# Reading side-chain changes in a minibinder for phosphoglycolate phosphatase

The target is a bacterial phosphoglycolate phosphatase: MHPVLDGKKAIIFDLDGTLVDSFPDIQASINYALRKRGLSELSIEQVMEYVGSGVKVLINGCIPTMSDEEFEAALADFRGYYAQHPVDLSRPYEGVEQALVALSDFALGVLTNKPHGLALEVLKQLNIDHYFKAIFGADSSSALKPDPAAMKQVLDALEAGAEQAVMVGDSWVDAAAAKAAGMQFVLVRTGMWKTVEVNDDMVVLDQIKNLVNI

The starting design is a 69-residue minibinder: MLTEEERQFEEAKRIARRVALEAGDVEEFRRRFREAIRRAGLPEQYIKRQGERFPHSIMEILRMLARRQ

Folding the sequences together gives this model.
């Protein structure tokens, strides 16, 4: 066990770029919406720039629209395609499943800005949903990271205080969410980690499996 | 080749990132972004799409994207 887990009872993970390499399917779903509009496709790097801060940011960054109606249509096209192709290209990062097994004595949770229904479907089809006591995604009733209300919801469900929990994530949104909640943060270098300004006190791992000795 | 719509979209996004680095708060960002879009001769709809519709955290997002350049 990595020393960062000493005295902890709960671990909260981001999904995209942390547990699951989901960027290819997100790219495919964006590119479906672009092709439907006769627009040029985007590279995975171009799409990844807008992942992590909620689906509205993703759509506004990737797909030009000139009206609210066009925006809602693009969002619907993206969600519809993704719902039918949630894991065509997505896989857990190396060692994630083994790490989740090794961490079974902790209360495990997911906090993602991904729409909740899509998050559940991805985790279920990858057969890793059952490790988590709580899974929170973006819904009309939930806050998005880095709003501290988002972290409070998952902490309450895990029956843990902020001092008893660790946030594991790959992007600036995760670091900001942990800071806002007064939680220990662990950065993994599997997704958008270059968006995080690293300091001397930050715990940085190459992969989730480095939380355990496997 | 990019279409004219695609070129305008990319230019509006470049402007948003630049203004987000310069502005001290959301109100300054919105004002300066609107002015910059108009000065560039871009469609007025980009003011809403790339600036005013986003939640208050959008400046942090745009600043992070701009710093990666």
């Amino acid at each position: 066990m990595h020393p960062v887990l000493d005295g902890k009872k709960a671990i909260i993970f981001d999904l995209d770029g942390t547990l699951v390499d989901s960027f290819p399917d997100i790219q495919a779903s964006i590119n479906y919406a672009l092709r439907k509009r006769g627009l040029s496709e985007l590279s995975i790097e171009q799409v990844m720039e807008y992942v992590g801060s909620g689906v509205k940011v993703l759509i506004n960054g990737c797909i030009p629209t000139m009206s609210d109606e066009e925006f809602e249509a693009a969002l619907a096209d993206f969600r519809g395609y993704y719902a039918q192709h949630p894991v065509d290209l997505s896989r857990p990062y190396e060692g994630v499943e083994q790490a989740l097994v090794a961490l079974s004595d902790f209360a495990l949770g997911v906090l993602t800005n991904k729409p909740h229904g899509l998050a559940l479907e991805v985790l279920k089809q990858l057969n890793i949903d059952h490790y988590f006591k709580a899974i929170f995604g973006a819904d009309s009733s939930s806050a998005l990271k880095p709003d501290p209300a988002a972290m409070k919801q998952v902490l309450d469900a895990l029956e843990a205080g902020a001092e008893q929990a660790v946030m594991v994530g790959d992007s600036w949104v995760d670091a900001a969410a942990a800071k806002a909640a007064g939680m220990q943060f662990v950065l993994v270098r599997t997704g958008m980690w270059k968006t995080v300004e690293v300091n001397d006190d930050m715990v940085v791992l190459d992969q989730i499996k480095n939380l355990v000795n496997i | 080749m990019l279409t004219e719509e695609e070129r305008q979209f990319e230019e509006a996004k470049r402007i948003a990132r630049r203004v987000a680095l310069e502005a001290g708060d959301v109100e300054e960002f919105r004002r300066r972004f609107r002015e910059a879009i108009r000065r560039a001769g871009l469609p007025e709809q980009y003011i809403k799409r790339q600036g005013e519709r986003f939640p208050h955290s959008i400046m942090e997002i745009l600043r992070m994207l701009a710093r990666r350049q």

The site includes the target's helical stretch from Glu49 to Cys62, the loop from Ile63 to Ser67, and Asp68 and Phe71 just beyond. Target Leu39, Ser40, Trp172 and Thr195 also contribute. Every structure and outcome here is computed, and none has been checked by experiment.

Each candidate is compared with the baseline, the best design so far.

## 1. K48N+L65R

Binder Lys48, in helix 3, forms a salt bridge with target Asp68, while Leu65, in helix 4, rests against target Glu49 and Tyr50. Does K48N+L65R gain or lose predicted affinity?

It loses a great deal, and no reliable bound structure emerges. Asparagine gives up the charge pairing and arginine puts charge into a packing contact; either could be responsible.

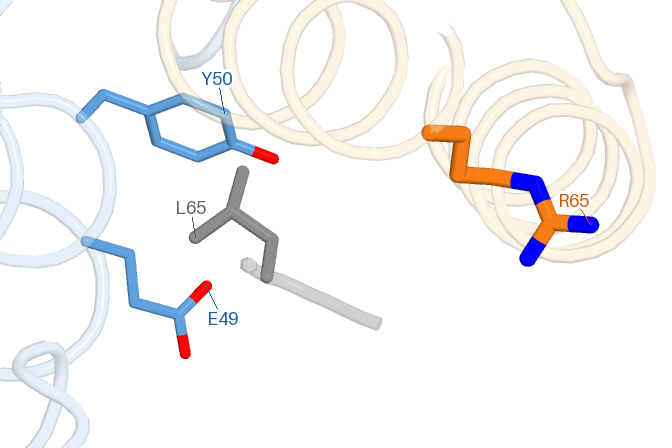
L65R beside target Glu49 and Tyr50, overlaid on the earlier pose, with the old side chain gray, the new one orange and target residues blue. Throughout, dashed lines are the polar contacts of just the one model drawn; some don't hold up in repeat predictions, and the text doesn't count them.

## 2. F9I

Binder Phe9, in helix 1, lies across target Gly61, Cys62, Ile63 and Pro64. Does F9I compromise predicted binding relative to the baseline?

Yes, severely: the binder cannot be placed with confidence. Isoleucine is also hydrophobic, but its shorter, branched shape probably cannot cover this turn as a flat ring does.

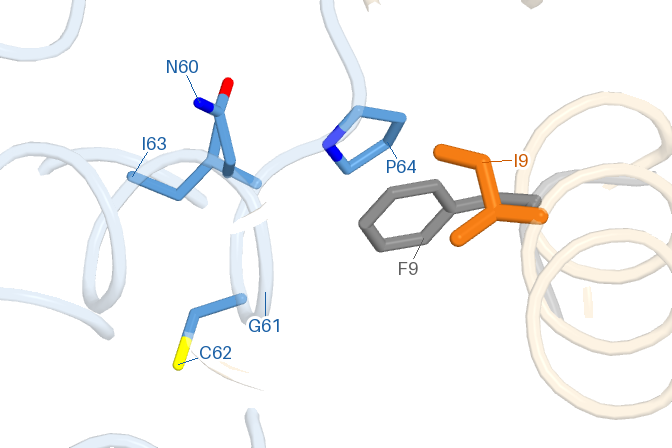
F9I overlaid on the earlier pose, beside target Asn60 through Pro64.

## 3. F9I+E60I

The same change to binder Phe9 now accompanies one at Glu60, which leans on target Trp172 from helix 4. Does F9I+E60I weaken or strengthen the modelled association?

It weakens it greatly, again leaving no dependable pose. F9I does that alone, so we learn only that E60I does not rescue it.

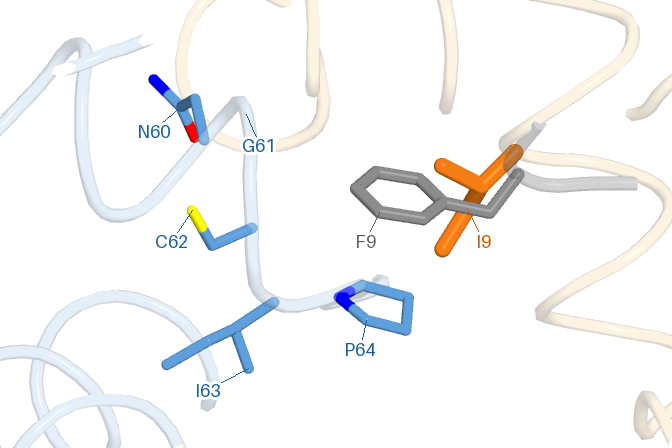
The F9I change of this pair, overlaid on the earlier pose near target Asn60 through Pro64.

## 4. L62H

Binder Leu62, in helix 4, has no lasting contact with the target. Would you expect L62H to destabilise the complex?

No, the complex is predicted to be stabilised, and this becomes the baseline. His62 only grazes target Tyr50. Elsewhere, binder Arg49 gains hydrogen bonds to target Asn60 and Ile63, and binder Ser57 meets target Val57, while binder Arg17 and Tyr46 lose contacts. The benefit may come from a subtle reseating of the interface.

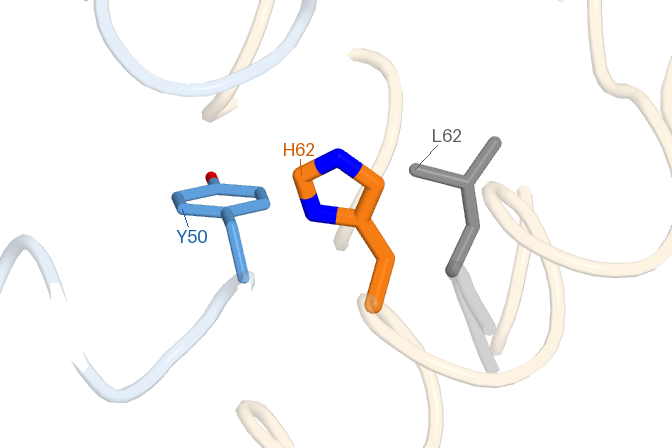
L62H beside target Tyr50.

## 5. M64H

Binder Met64, in helix 4, sits against target Trp172 and Thr195. Would you expect M64H to help the binder engage the target?

Yes, it is predicted to help, and it is carried forward. His64 keeps the Trp172 contact and hydrogen-bonds to the backbone of Thr195. A ring that can both pack and donate a hydrogen bond plausibly suits this partly polar spot.

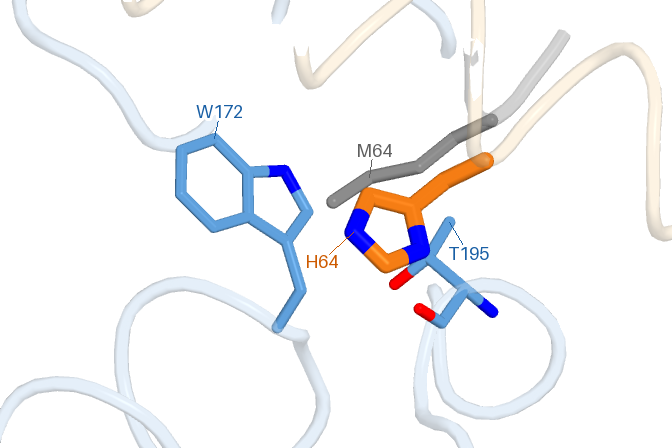
M64H with target Trp172 and Thr195.

## 6. F54Y

Binder Phe54, in the loop before helix 4, touches target Lys56, Val57 and Asn60. Does the F54Y candidate gain or lose computed affinity?

It loses affinity in the model, so Phe54 stays. Tyrosine touches the same three residues. Binder Arg53 leaves target Phe71 while binder Arg17 regains a salt bridge with target Glu49, an exchange that does not clearly explain the decline.

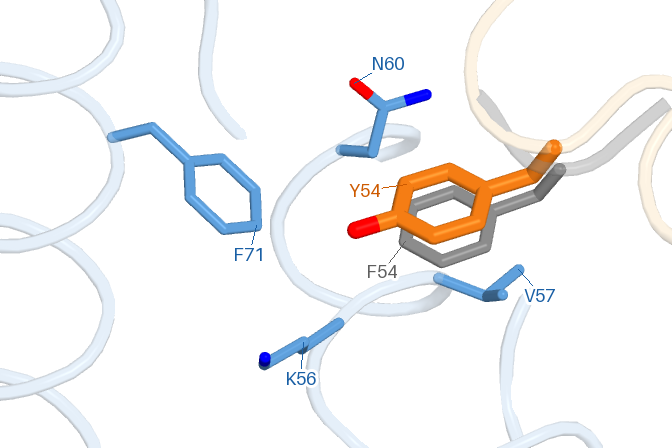
F54Y among target Lys56, Val57, Asn60 and Phe71.

## 7. E6V

From helix 1, binder Glu6 packs against target Leu39 and hydrogen-bonds to the side chain and backbone of Ser40. Does E6V compromise predicted binding?

Yes, and the change is dropped. Val6 merely brushes Leu39. It probably lacks both the reach and the polar tip needed to hold this loop.

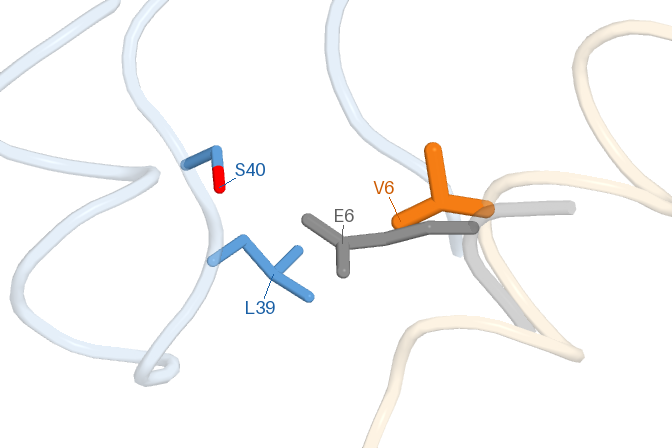
E6V next to target Leu39 and Ser40.

## 8. R49Q

Binder Arg49, in helix 3, hydrogen-bonds to target Asn60, Thr65 and Ser67 and forms a salt bridge with Asp68. Does R49Q weaken or strengthen the modelled association?

It strengthens it in the prediction, giving a new baseline. Gln49 bonds to the backbone of target Asn60 and Gly61 and rests on Pro64. The pose shifts, with binder Glu5 taking over hydrogen bonding to target Ser40. A shorter, neutral amide may fit this backbone-rich turn well enough to outweigh the lost salt bridge.

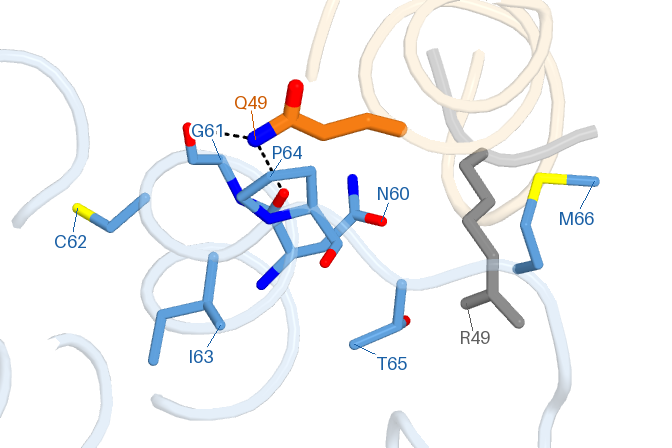
R49Q alongside target Asn60 through Met66.

## 9. F54Y

In the shifted pose, binder Phe54 touches target Phe71 as well as Lys56, Val57 and Asn60. Would you expect F54Y to destabilise this complex?

No, predicted stability stays about the same, and the baseline stands. Tyr54 keeps the same partners. In neither setting does the added hydroxyl find a hydrogen bond on the target, so it seems to offer nothing.

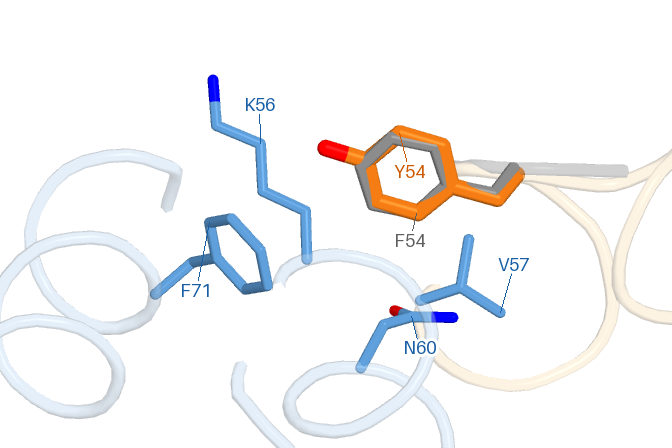
F54Y with target Lys56, Val57, Asn60 and Phe71.

## 10. E10N+H64Q

Binder Glu10, in helix 1, hydrogen-bonds to target Gln46, and binder His64 now just packs against target Trp172. Would you expect E10N+H64Q to help engagement?

No, it is predicted to hinder it, and neither change is kept. Asn10 loses steady contact, Gln64 touches Trp172 and Thr195, and helix 1 rearranges its contacts. The missing hydrogen bond or the missing ring could each account for the result.

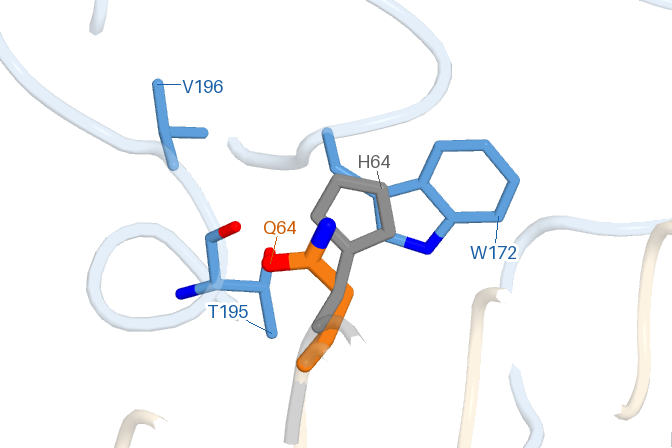
H64Q near target Trp172, Thr195 and Val196.

## 11. Q50L+I58M

Binder Gln50, in helix 3, hydrogen-bonds to target Tyr50, which binder Ile58 also touches from helix 4. Does Q50L+I58M gain or lose predicted affinity?

It gains affinity in the model, and both changes join the baseline. The pose shifts again: Met58 settles against target Val57 and Asn60, Leu50 skims target Asn60 and Gly61, and binder Glu6 returns to target Leu39 and the Ser40 backbone. Closer nonpolar packing may be the reason, though neither change can be credited alone.

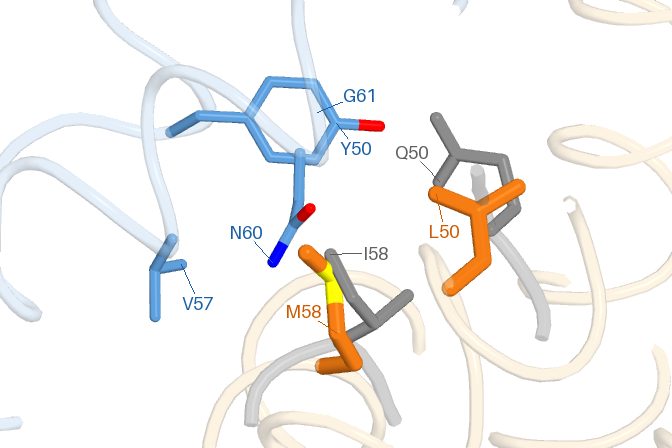
Q50L+I58M with target Tyr50, Val57, Asn60 and Gly61.

## 12. H62R

Binder His62 now both packs against target Tyr50 and hydrogen-bonds to it. Does H62R compromise predicted binding?

Yes, drastically, with no trustworthy pose remaining. Arginine can donate hydrogen bonds too, but is probably too long or too strongly charged for this space.

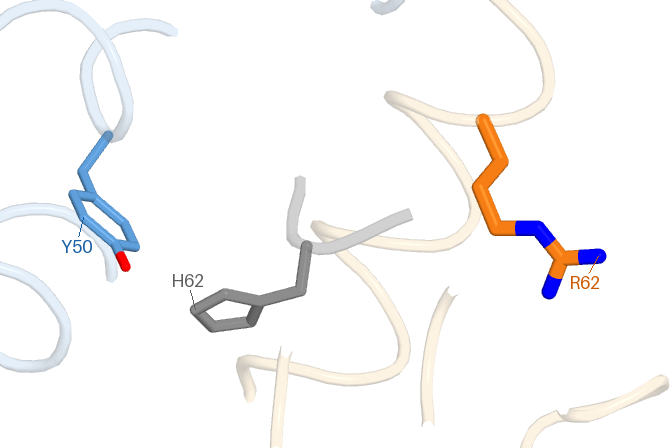
H62R overlaid on the earlier pose beside target Tyr50.

## 13. P43F+Y46L

Binder Pro43, in the loop before helix 3, touches target Met66. Binder Tyr46, in that helix, covers target Pro64 and Met66. Does P43F+Y46L weaken or strengthen the modelled association?

It weakens it sharply, and no convincing complex is predicted. Losing proline may loosen the binder's loop, and losing tyrosine may uncover the target's; this pair cannot separate the two effects.

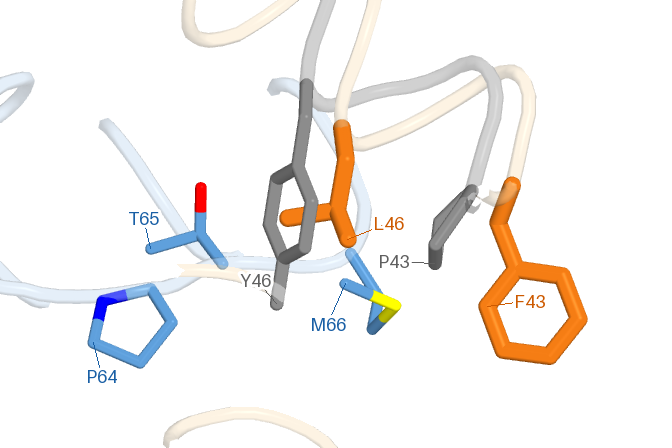
P43F+Y46L overlaid on the earlier pose near target Pro64, Thr65 and Met66.

## 14. H62V

Return to binder His62, with its ring and hydrogen bond against target Tyr50. Would you expect H62V to destabilise the complex?

Yes, the predicted destabilisation is large. Val62 makes no lasting contact, and binder Met58 also slips off target Val57 and Asn60. Since histidine outperforms leucine, arginine and valine, the position appears to prefer a compact polar ring.

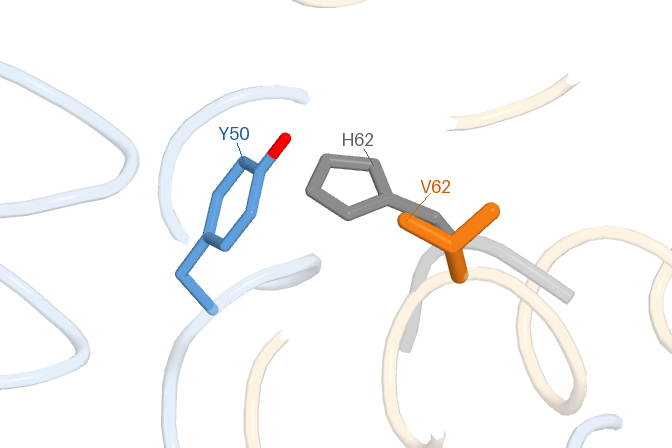
H62V beside target Tyr50.

## 15. R53Q

Binder Arg53, in helix 3, hydrogen-bonds to target Asn60, forms a salt bridge with Asp68 and lies against Phe71. Would you expect R53Q to help engagement?

No, predicted engagement is essentially unaffected, and Arg53 stays. Gln53 keeps only the Asn60 bond, and binder Ser57 and Arg67 lose contacts too. This salt bridge seems dispensable, perhaps because it is exposed to water.

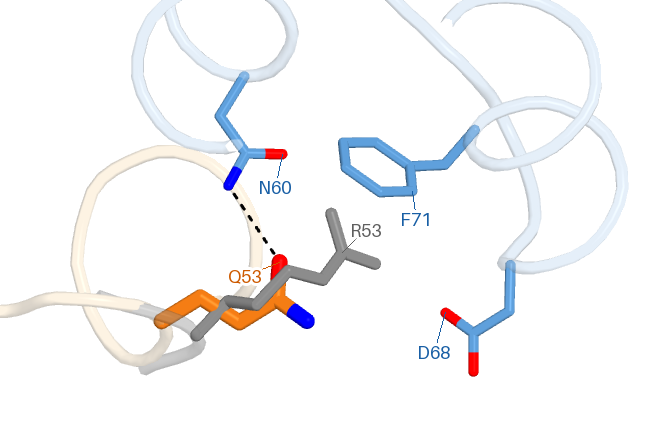
R53Q with target Asn60, Asp68 and Phe71.

## 16. Y46V

Binder Tyr46, covering target Pro64 and Met66, is now changed alone. Does Y46V gain or lose predicted affinity?

It loses heavily, leaving no credible pose, and is discarded. Valine is probably too small to span both residues. This suggests, without proving, that losing the ring also hurts P43F+Y46L.

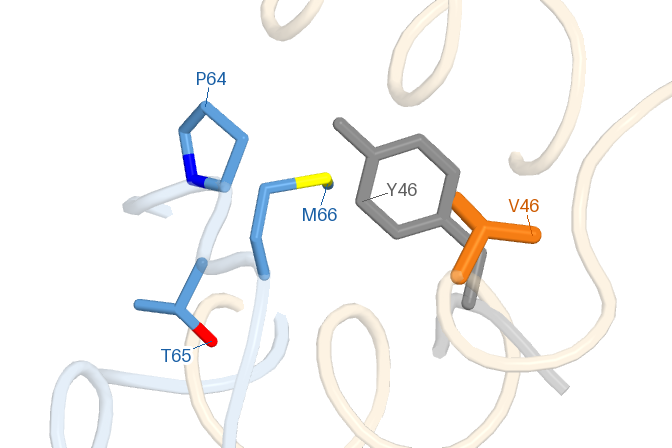
Y46V overlaid on the earlier pose near target Pro64, Thr65 and Met66.

## What this target wants from a binder

The best design is candidate 11, which carries R49Q+Q50L+I58M+L62H+M64H: MLTEEERQFEEAKRIARRVALEAGDVEEFRRRFREAIRRAGLPEQYIKQLGERFPHSMMEIHRHLARRQ

Its interface is modelled with confidence, and it is predicted to bind far better than the start.

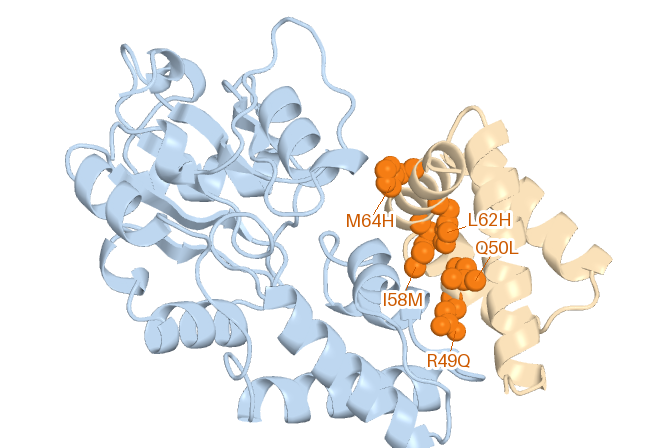
The final complex, with the target pale blue, the binder pale orange and side chains that differ from the start as orange spheres.

The predictions favor aromatic rings at binder positions 9 and 46, covering the target's Gly61–Pro64 turn and Pro64–Met66 loop. They favor histidine at binder position 62, against target Tyr50, and at 64, near target Trp172 and Thr195. Binder Gln49 suits the exposed backbone around target Asn60, and binder Glu6 supplies polar reach to target Ser40. Leucine at binder position 50 and methionine at 58 are supported as a pair.

The models argue against small branched side chains at binder positions 6, 9, 46 and 62, and against arginine at 62. Tyrosine offers no advantage over binder Phe54, and K48N+L65R is best avoided. Salt bridges to target Asp68 from binder positions 49 and 53 each appear expendable, so well-fitted rings and hydrogen bonds deserve priority.